# Fitting a nanobody to a poly(rC)-binding protein-like target

The site on this poly(rC)-binding protein-like protein from Bilateria posed a mixed chemical problem. A short helix and a glycine-rich loop offered mostly backbone, while nearby a methionine lay among charged and polar side chains. A binder had to cover the nonpolar patches without stranding hydrogen-bonding groups.

Target sequence: MPVTLKLIVPASQCGSLIGKGGSKIKEIREITGASIQVASEMLPNSTERAVTLSGSADSITKSIYQICCVMLERRKIN

Starting nanobody, 113 residues: QVQLQESGGGLVQAGGSLRLSCAASGNTFGIYIYGWYRQAPGKEREFVAAINRNGRTIYADSVKGRFTISRDNAKNTVYLQMNSLKPEDTAVYYCASLDDDYWGQGTQVTVSS

Predicted complex (target, then binder):
Amino acid sequence: MPVTLKLIVPASQCGSLIGKGGSKIKEIREITGASIQVASEMLPNSTERAVTLSGSADSITKSIYQICCVMLERRKIN
Amino acid sequence: QVQLQESGGGLVQAGGSLRLSCAASGNTFGIYIYGWYRQAPGKEREFVAAINRNGRTIYADSVKGRFTISRDNAKNTVYLQMNSLKPEDTAVYYCASLDDDYWGQGTQVTVSS
Repeated sequence: MPVTLKLIVPASQCGSLIGKGGSKIKEIREITGASIQVASEMLPNSTERAVTLSGSADSITKSIYQICCVMLERRKIN
Repeated sequence: QVQLQESGGGLVQAGGSLRLSCAASGNTFGIYIYGWYRQAPGKEREFVAAINRNGRTIYADSVKGRFTISRDNAKNTVYLQMNSLKPEDTAVYYCASLDDDYWGQGTQVTVSS
């Protein structure tokens, strides 16, 4: 039974997470086996977007690690 | 791939107005959110405004009421109308696609007292 986790991520970091031509999110999906979906709209009154992760606990854990790595690279943009 | 090109920057006196444009070209199919960011010398790049495909907007507190972001989906162009400009608004302004991490080259805005 898959587990679903939702993260709230700043829009500029969602762009980094997706990457040019979707290349980064494709890589993360391949490495981790997780389903990763980034909401197409910002949350109400917010510059943040929802990122939904689904899969085994192991896949989700790996995907969180990869997402954090991306976010650390891009933390210079508010 | 996507290319973003800003234009409309320049020198303006405090209290004045400028309108920035950002033309998007290439594969813009998956782009839902455009944003404007700015970077002053010696500072980190900061958020200015963003607009969703449906037209919903959000602004940084420092520009709310003075700046207006808009988009023309037929032209794949995003605008930033900047009114009541202050010297503190002096920065390089960047247009960004927030769905695939493409950024423009930036356009300089200088507000003189």

All structures and effects on binding were computed, not measured. Numbering is sequential along each chain, not by an antibody scheme. Every change was to the binder, and each round was compared with the working design, the best so far.

## The CDR loops against the helix and its neighbours

Round 1 made Y32N/D101Y. In CDR1, Y32 had rested on target S40; in CDR3, D101 had touched target G15 and S16 and formed a salt bridge with R74. Introducing the pair brought a predicted decline in binding. No reliable pose emerged, so losing the salt bridge was only a possible cause.

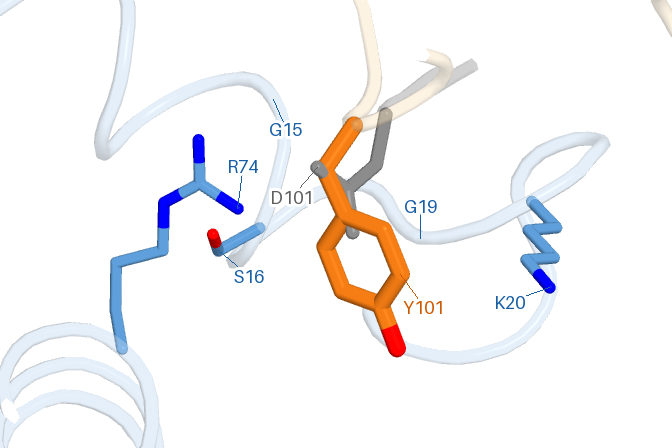
D101Y near target G15, S16 and R74, with the old side chain gray, the new one orange and target residues blue. These views use one predicted model apiece and draw its polar contacts as dashes; the description keeps to bonds found in a majority of the models.

Round 2, Y32R/N52L, replaced the tyrosine on target S40 and the CDR2 asparagine against target E41. This was probably a looser binder than the working design. Arginine might have complemented the glutamate, but without a dependable pose the contacts explained nothing.

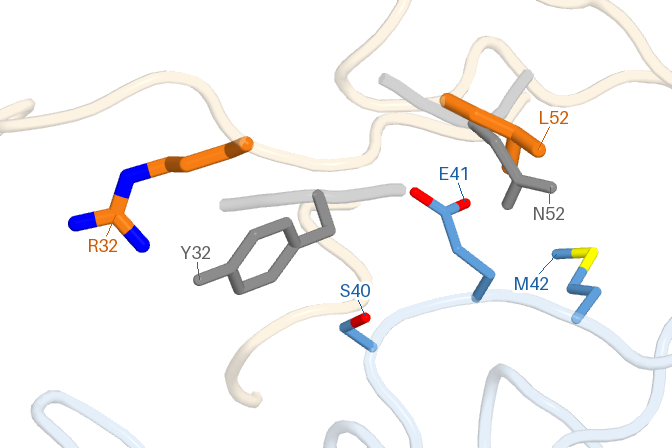
Y32R/N52L beside target S40, E41 and M42.

Round 3, D101P/Y102N, removed the aspartate paired with target R74 and the tyrosine lying on target K20. The modelled interface became neither stronger nor weaker. P101 sat against target G15, G19 and K20, while N102 found no lasting partner. The salt bridge seemed replaceable, perhaps by close packing.

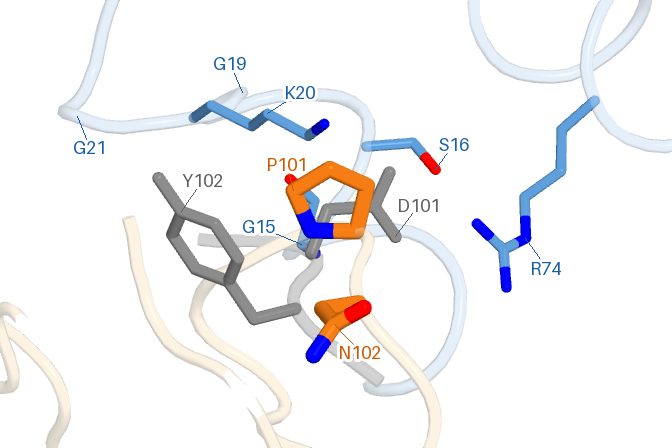
D101P/Y102N around target G15, G19, K20 and R74.

Round 4, I58L/D101G, altered the CDR2 isoleucine covering target M42, N45, S46 and T47, and removed the side chain facing target R74. Here the changes lowered predicted binding. Placement was uncertain; different branching or a more flexible CDR3 could have been responsible.

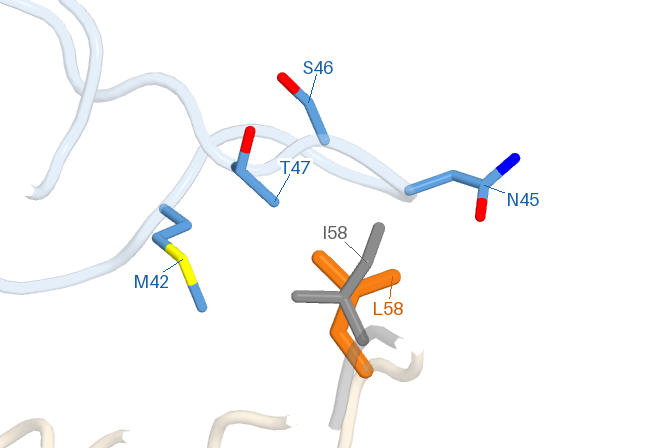
I58L by target M42, N45, S46 and T47.

Round 5 made L98I/D101I. L98, in CDR3, had touched target A11 and S12, with its backbone hydrogen-bonded to G15 and R49; D101 still held target R74. Binding was expected to be weaker than the working design's. No pose was trustworthy, though two beta-branched residues might have strained the loop.

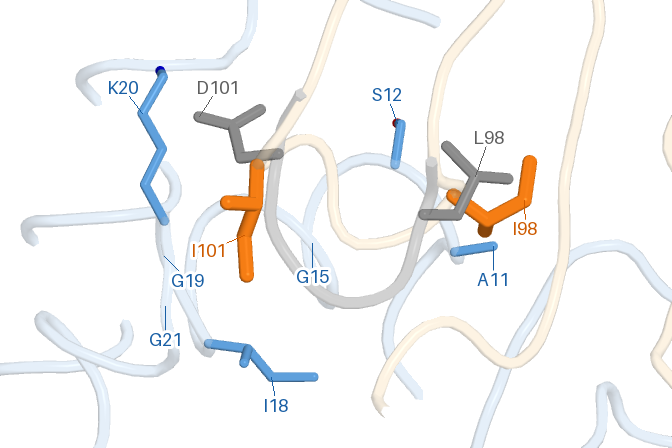
L98I/D101I laid onto the earlier pose, near target A11, S12, G15 and K20.

Round 6, L98K/Y102P, replaced the leucine on the target helix and the ring on target K20. The variant showed poorer predicted binding and no settled pose. Lysine near target R49 could have been repelled, or proline could have distorted CDR3.

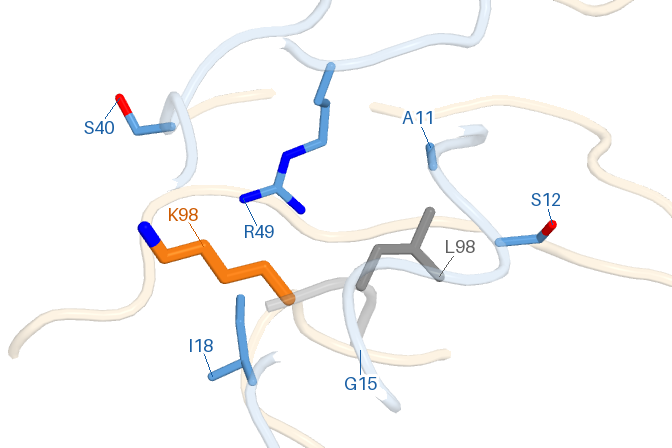
L98K near target A11, S12, G15 and R49.

## CDR2 and the target's M42 loop

Round 7 made A50P/I58V in CDR2. A50 had touched target M42, and I58 had spanned M42 and N45 through T47. Introducing them gave a predicted improvement in binding, and both were carried forward. P50 reached target M42 and T47, while V58 kept N45 through T47 but released M42. Binder N54 lost its hydrogen bond to target E41. The pair plausibly fitted the loop more snugly, though neither change was tested alone.

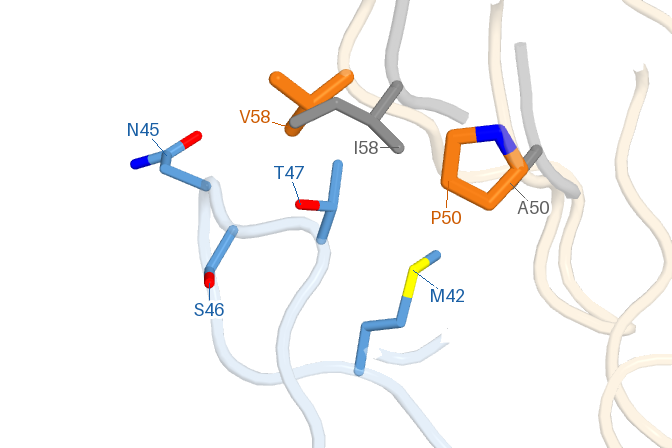
A50P/I58V against target M42, N45, S46 and T47.

## The contacts around target G15, E41 and R49

Round 8 made L98M/D101Y. L98 now touched target A11 and kept its backbone bonds to G15 and R49; D101 held target G15, S16 and R74, and its backbone bonded to K20. The variant was probably far looser than the working design. No credible pose appeared to show why.

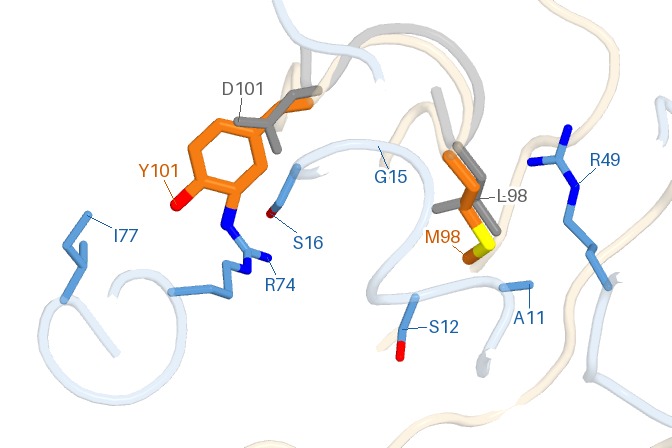
L98M/D101Y near target A11, G15, R49 and R74.

Round 9 repeated Y32N/D101Y on the revised CDR2, again replacing the partners of target S40 and R74. The modelled interface became much weaker, with no reliable placement. The CDR2 changes had evidently not made this pair acceptable.

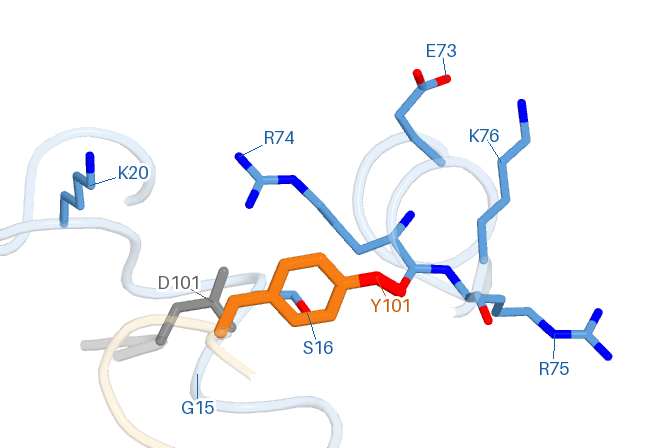
D101Y beside target G15, S16, K20 and R74.

Round 10, I33L/L98M, changed the CDR1 isoleucine against target E41 and R49 and the leucine on target A11. Here predicted binding fell, and the pose was unresolved. Both swaps preserved hydrophobic character, hinting that shape mattered too.

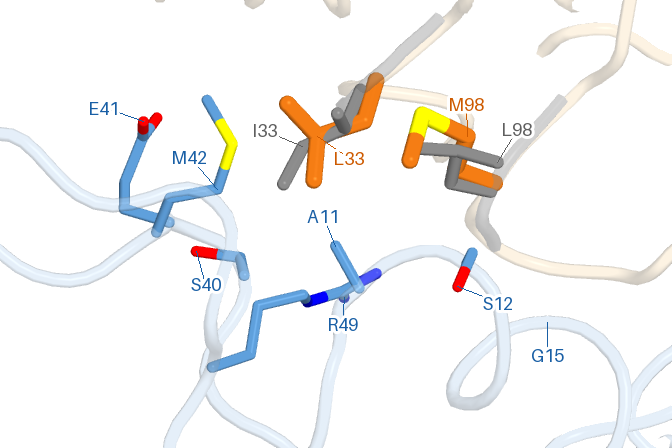
I33L/L98M around target A11, E41 and R49.

Round 11 made N52R/D99L. N52 had touched target E41 and hydrogen-bonded to the M42 backbone; D99, in CDR3, had formed a salt bridge with target R49. Binding was expected to be far weaker than the working design's. With no firm pose, either the lost charge pair or a crowded arginine could have been the cause.

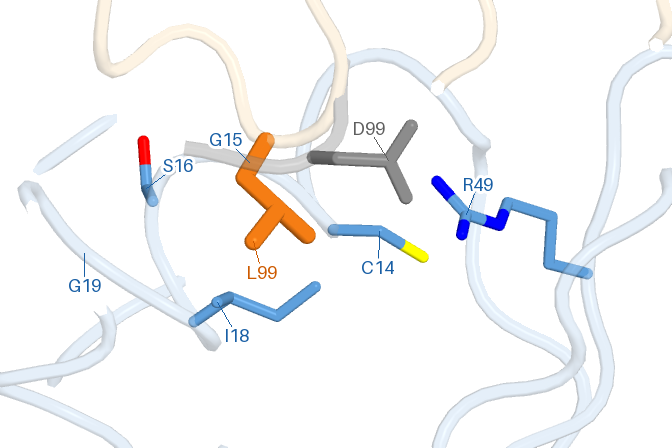
D99L laid onto the earlier pose, near target G15, I18 and R49.

Round 12, I33V/L98F, shortened the side chain on target E41 and R49 and enlarged the one on target A11. The variant showed poorer predicted binding. V33 kept only target R49; F98 added target S12 and preserved the backbone bonds. Binder D101 lost its bond to target K20. These losses may have outweighed the ring's extra packing.

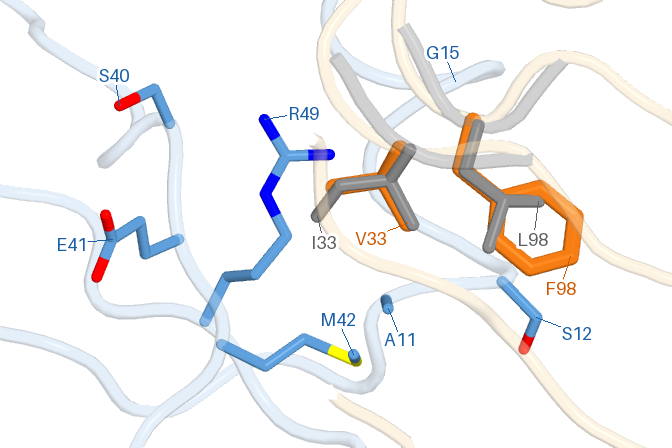
I33V/L98F among target A11, S12, E41 and R49.

Round 13, D101E/Y102L, lengthened the acid paired with target R74 and replaced the ring on target K20. Introducing them brought a predicted decline in binding and no convincing pose. Conserving charge was not enough, perhaps because its reach changed.

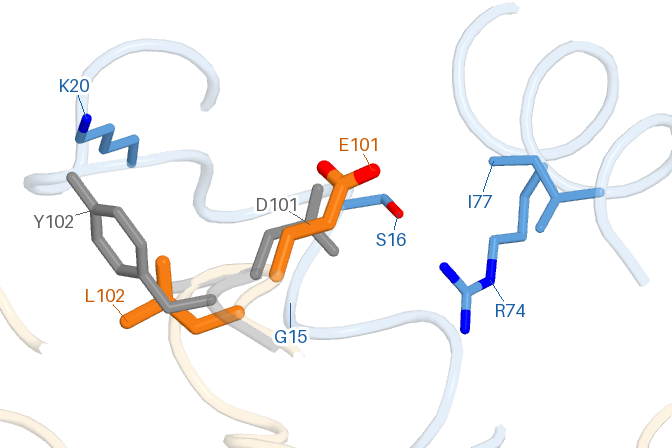
D101E/Y102L near target S16, K20 and R74.

Round 14, P50A/N52L, undid the proline on target M42 and T47 and replaced the asparagine on target E41 and M42. This was probably a far looser binder, and its placement was uncertain. Leucine's side chain cannot hydrogen-bond, a possible liability shared with round 2, though the reversion confounded that reading.

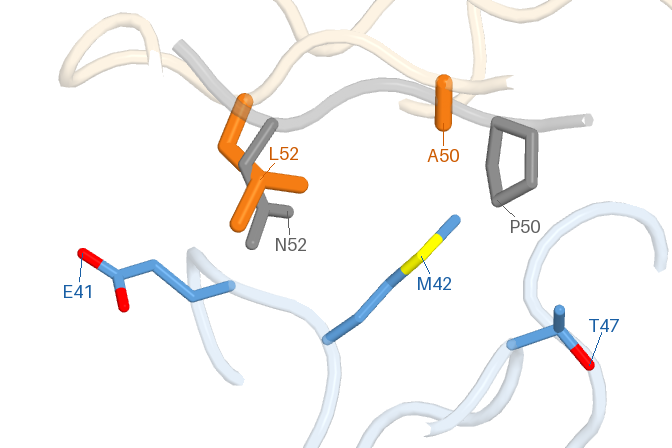
P50A/N52L beside target E41, M42 and T47.

Round 15, N52D/L98F, changed that same asparagine and the leucine on target A11. The modelled interface became neither stronger nor weaker. D52 touched target M42 but not E41, as might suit two like charges. F98 behaved as in round 12, and the binder's D101 bond to target K20 again disappeared. That suggested I33V had been the earlier cost, unless N52D was compensating here.

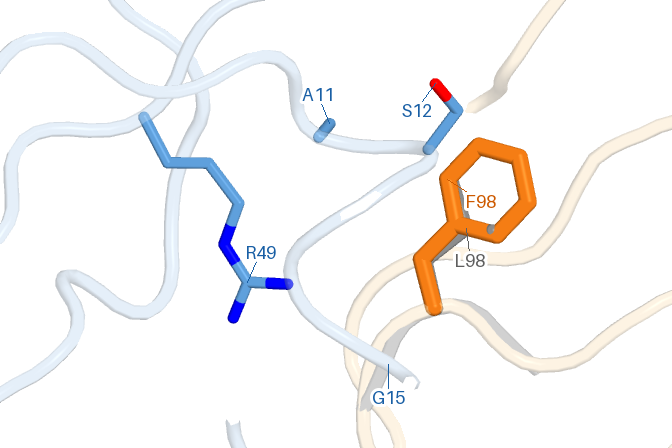
L98F against target A11, S12, G15 and R49.

## CDR1 and CDR3 across the site

Round 16, Y32N/I33L, changed the neighbours resting on target S40 and on target E41 and R49. Here the pair raised predicted binding, and it joined the working design. N32 hydrogen-bonded to the target's S40 backbone and to E41, while L33 lay against M42 and R49. Binder N52 traded its earlier contacts for a hydrogen bond to target E41, binder R56 bonded to the target L43 backbone, and framework R45 reached target I77. A small amide probably suited this polar edge, although each change had previously appeared in losing pairs.

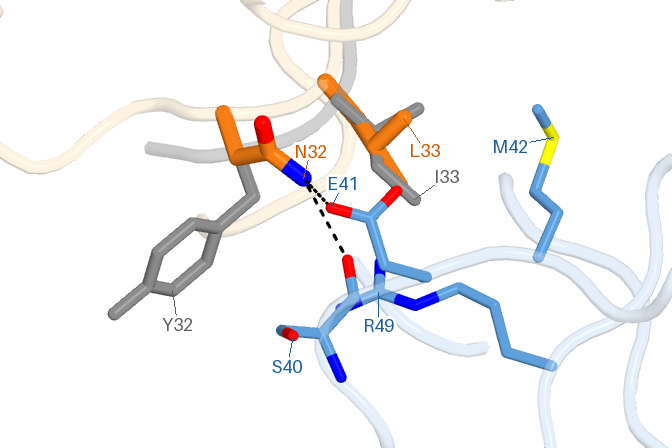
Y32N/I33L against target S40, E41, M42 and R49.

Round 17 revisited L98M/D101Y. L98 now touched target S12, with backbone bonds to G15 and R49; D101 touched target G15, S16 and G19, hydrogen-bonded to S16 and paired with R74. Binding was expected to be far stronger than the working design's, and both changes were kept.

The pose shifted. M98 retained only its backbone bond to target R49, and Y101 lay across target C14, G15 and I18. In the framework, Y37 left target S12 and bonded to the A11 backbone, F47 reached target A11, and E44 met target R75. Binder L33 lost its target contacts. The ring probably gained a nonpolar seat on the helix. Since this pair had fared badly in round 8, its benefit apparently depended on the CDR1 changes.

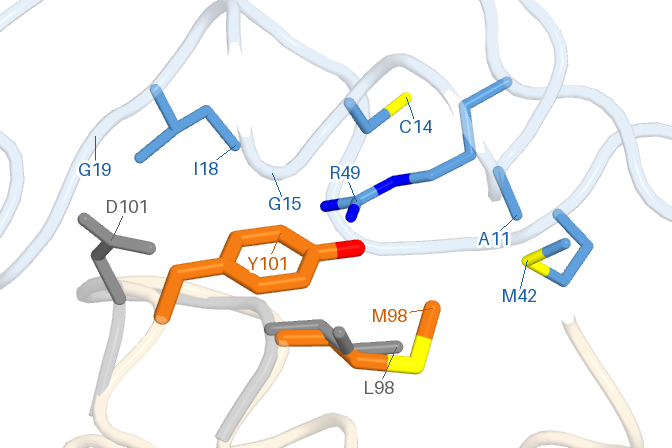
L98M/D101Y near target C14, G15, I18 and R49, with the old binder laid onto the new pose.

## What the target wants

The best design carried Y32N/I33L/A50P/I58V/L98M/D101Y. It had a confidently modelled interface and far better predicted binding than the start.

Final sequence: QVQLQESGGGLVQAGGSLRLSCAASGNTFGINLYGWYRQAPGKEREFVAPINRNGRTVYADSVKGRFTISRDNAKNTVYLQMNSLKPEDTAVYYCASMDDYYWGQGTQVTVSS

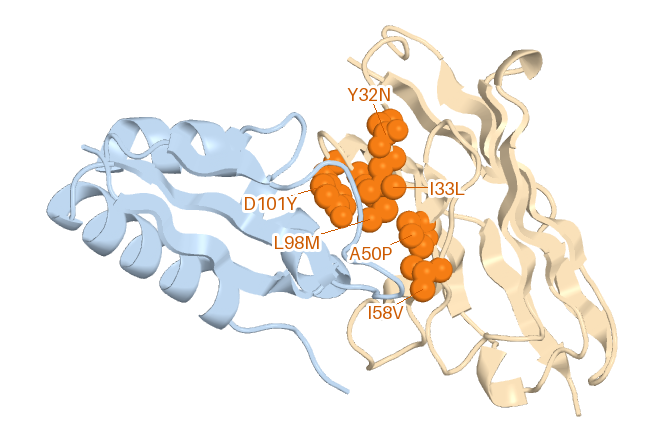
The final complex, with the target pale blue, the binder pale orange and side chains differing from the start as orange spheres.

The predictions favored small polar groups at the target's S40 and E41, supplied by binder N32 and N52. They favored compact nonpolar cover for the target's M42 to T47 loop, from binder P50 and V58 alongside F47. On the target helix they favored the binder's Y101 ring, together with M98 and only once N32 and L33 were present. Backbone mattered too: binder M98 bonded to target R49, and binder D100 to the target's G21 and G22, with binder Y102 resting on K20 and G21.

The predictions argued against leucine or arginine at binder position 52, and isoleucine or lysine at 98, although each came with another change. They also argued against preserving the salt bridge to target R74 at all costs, or discarding a substitution after seeing it in a single background.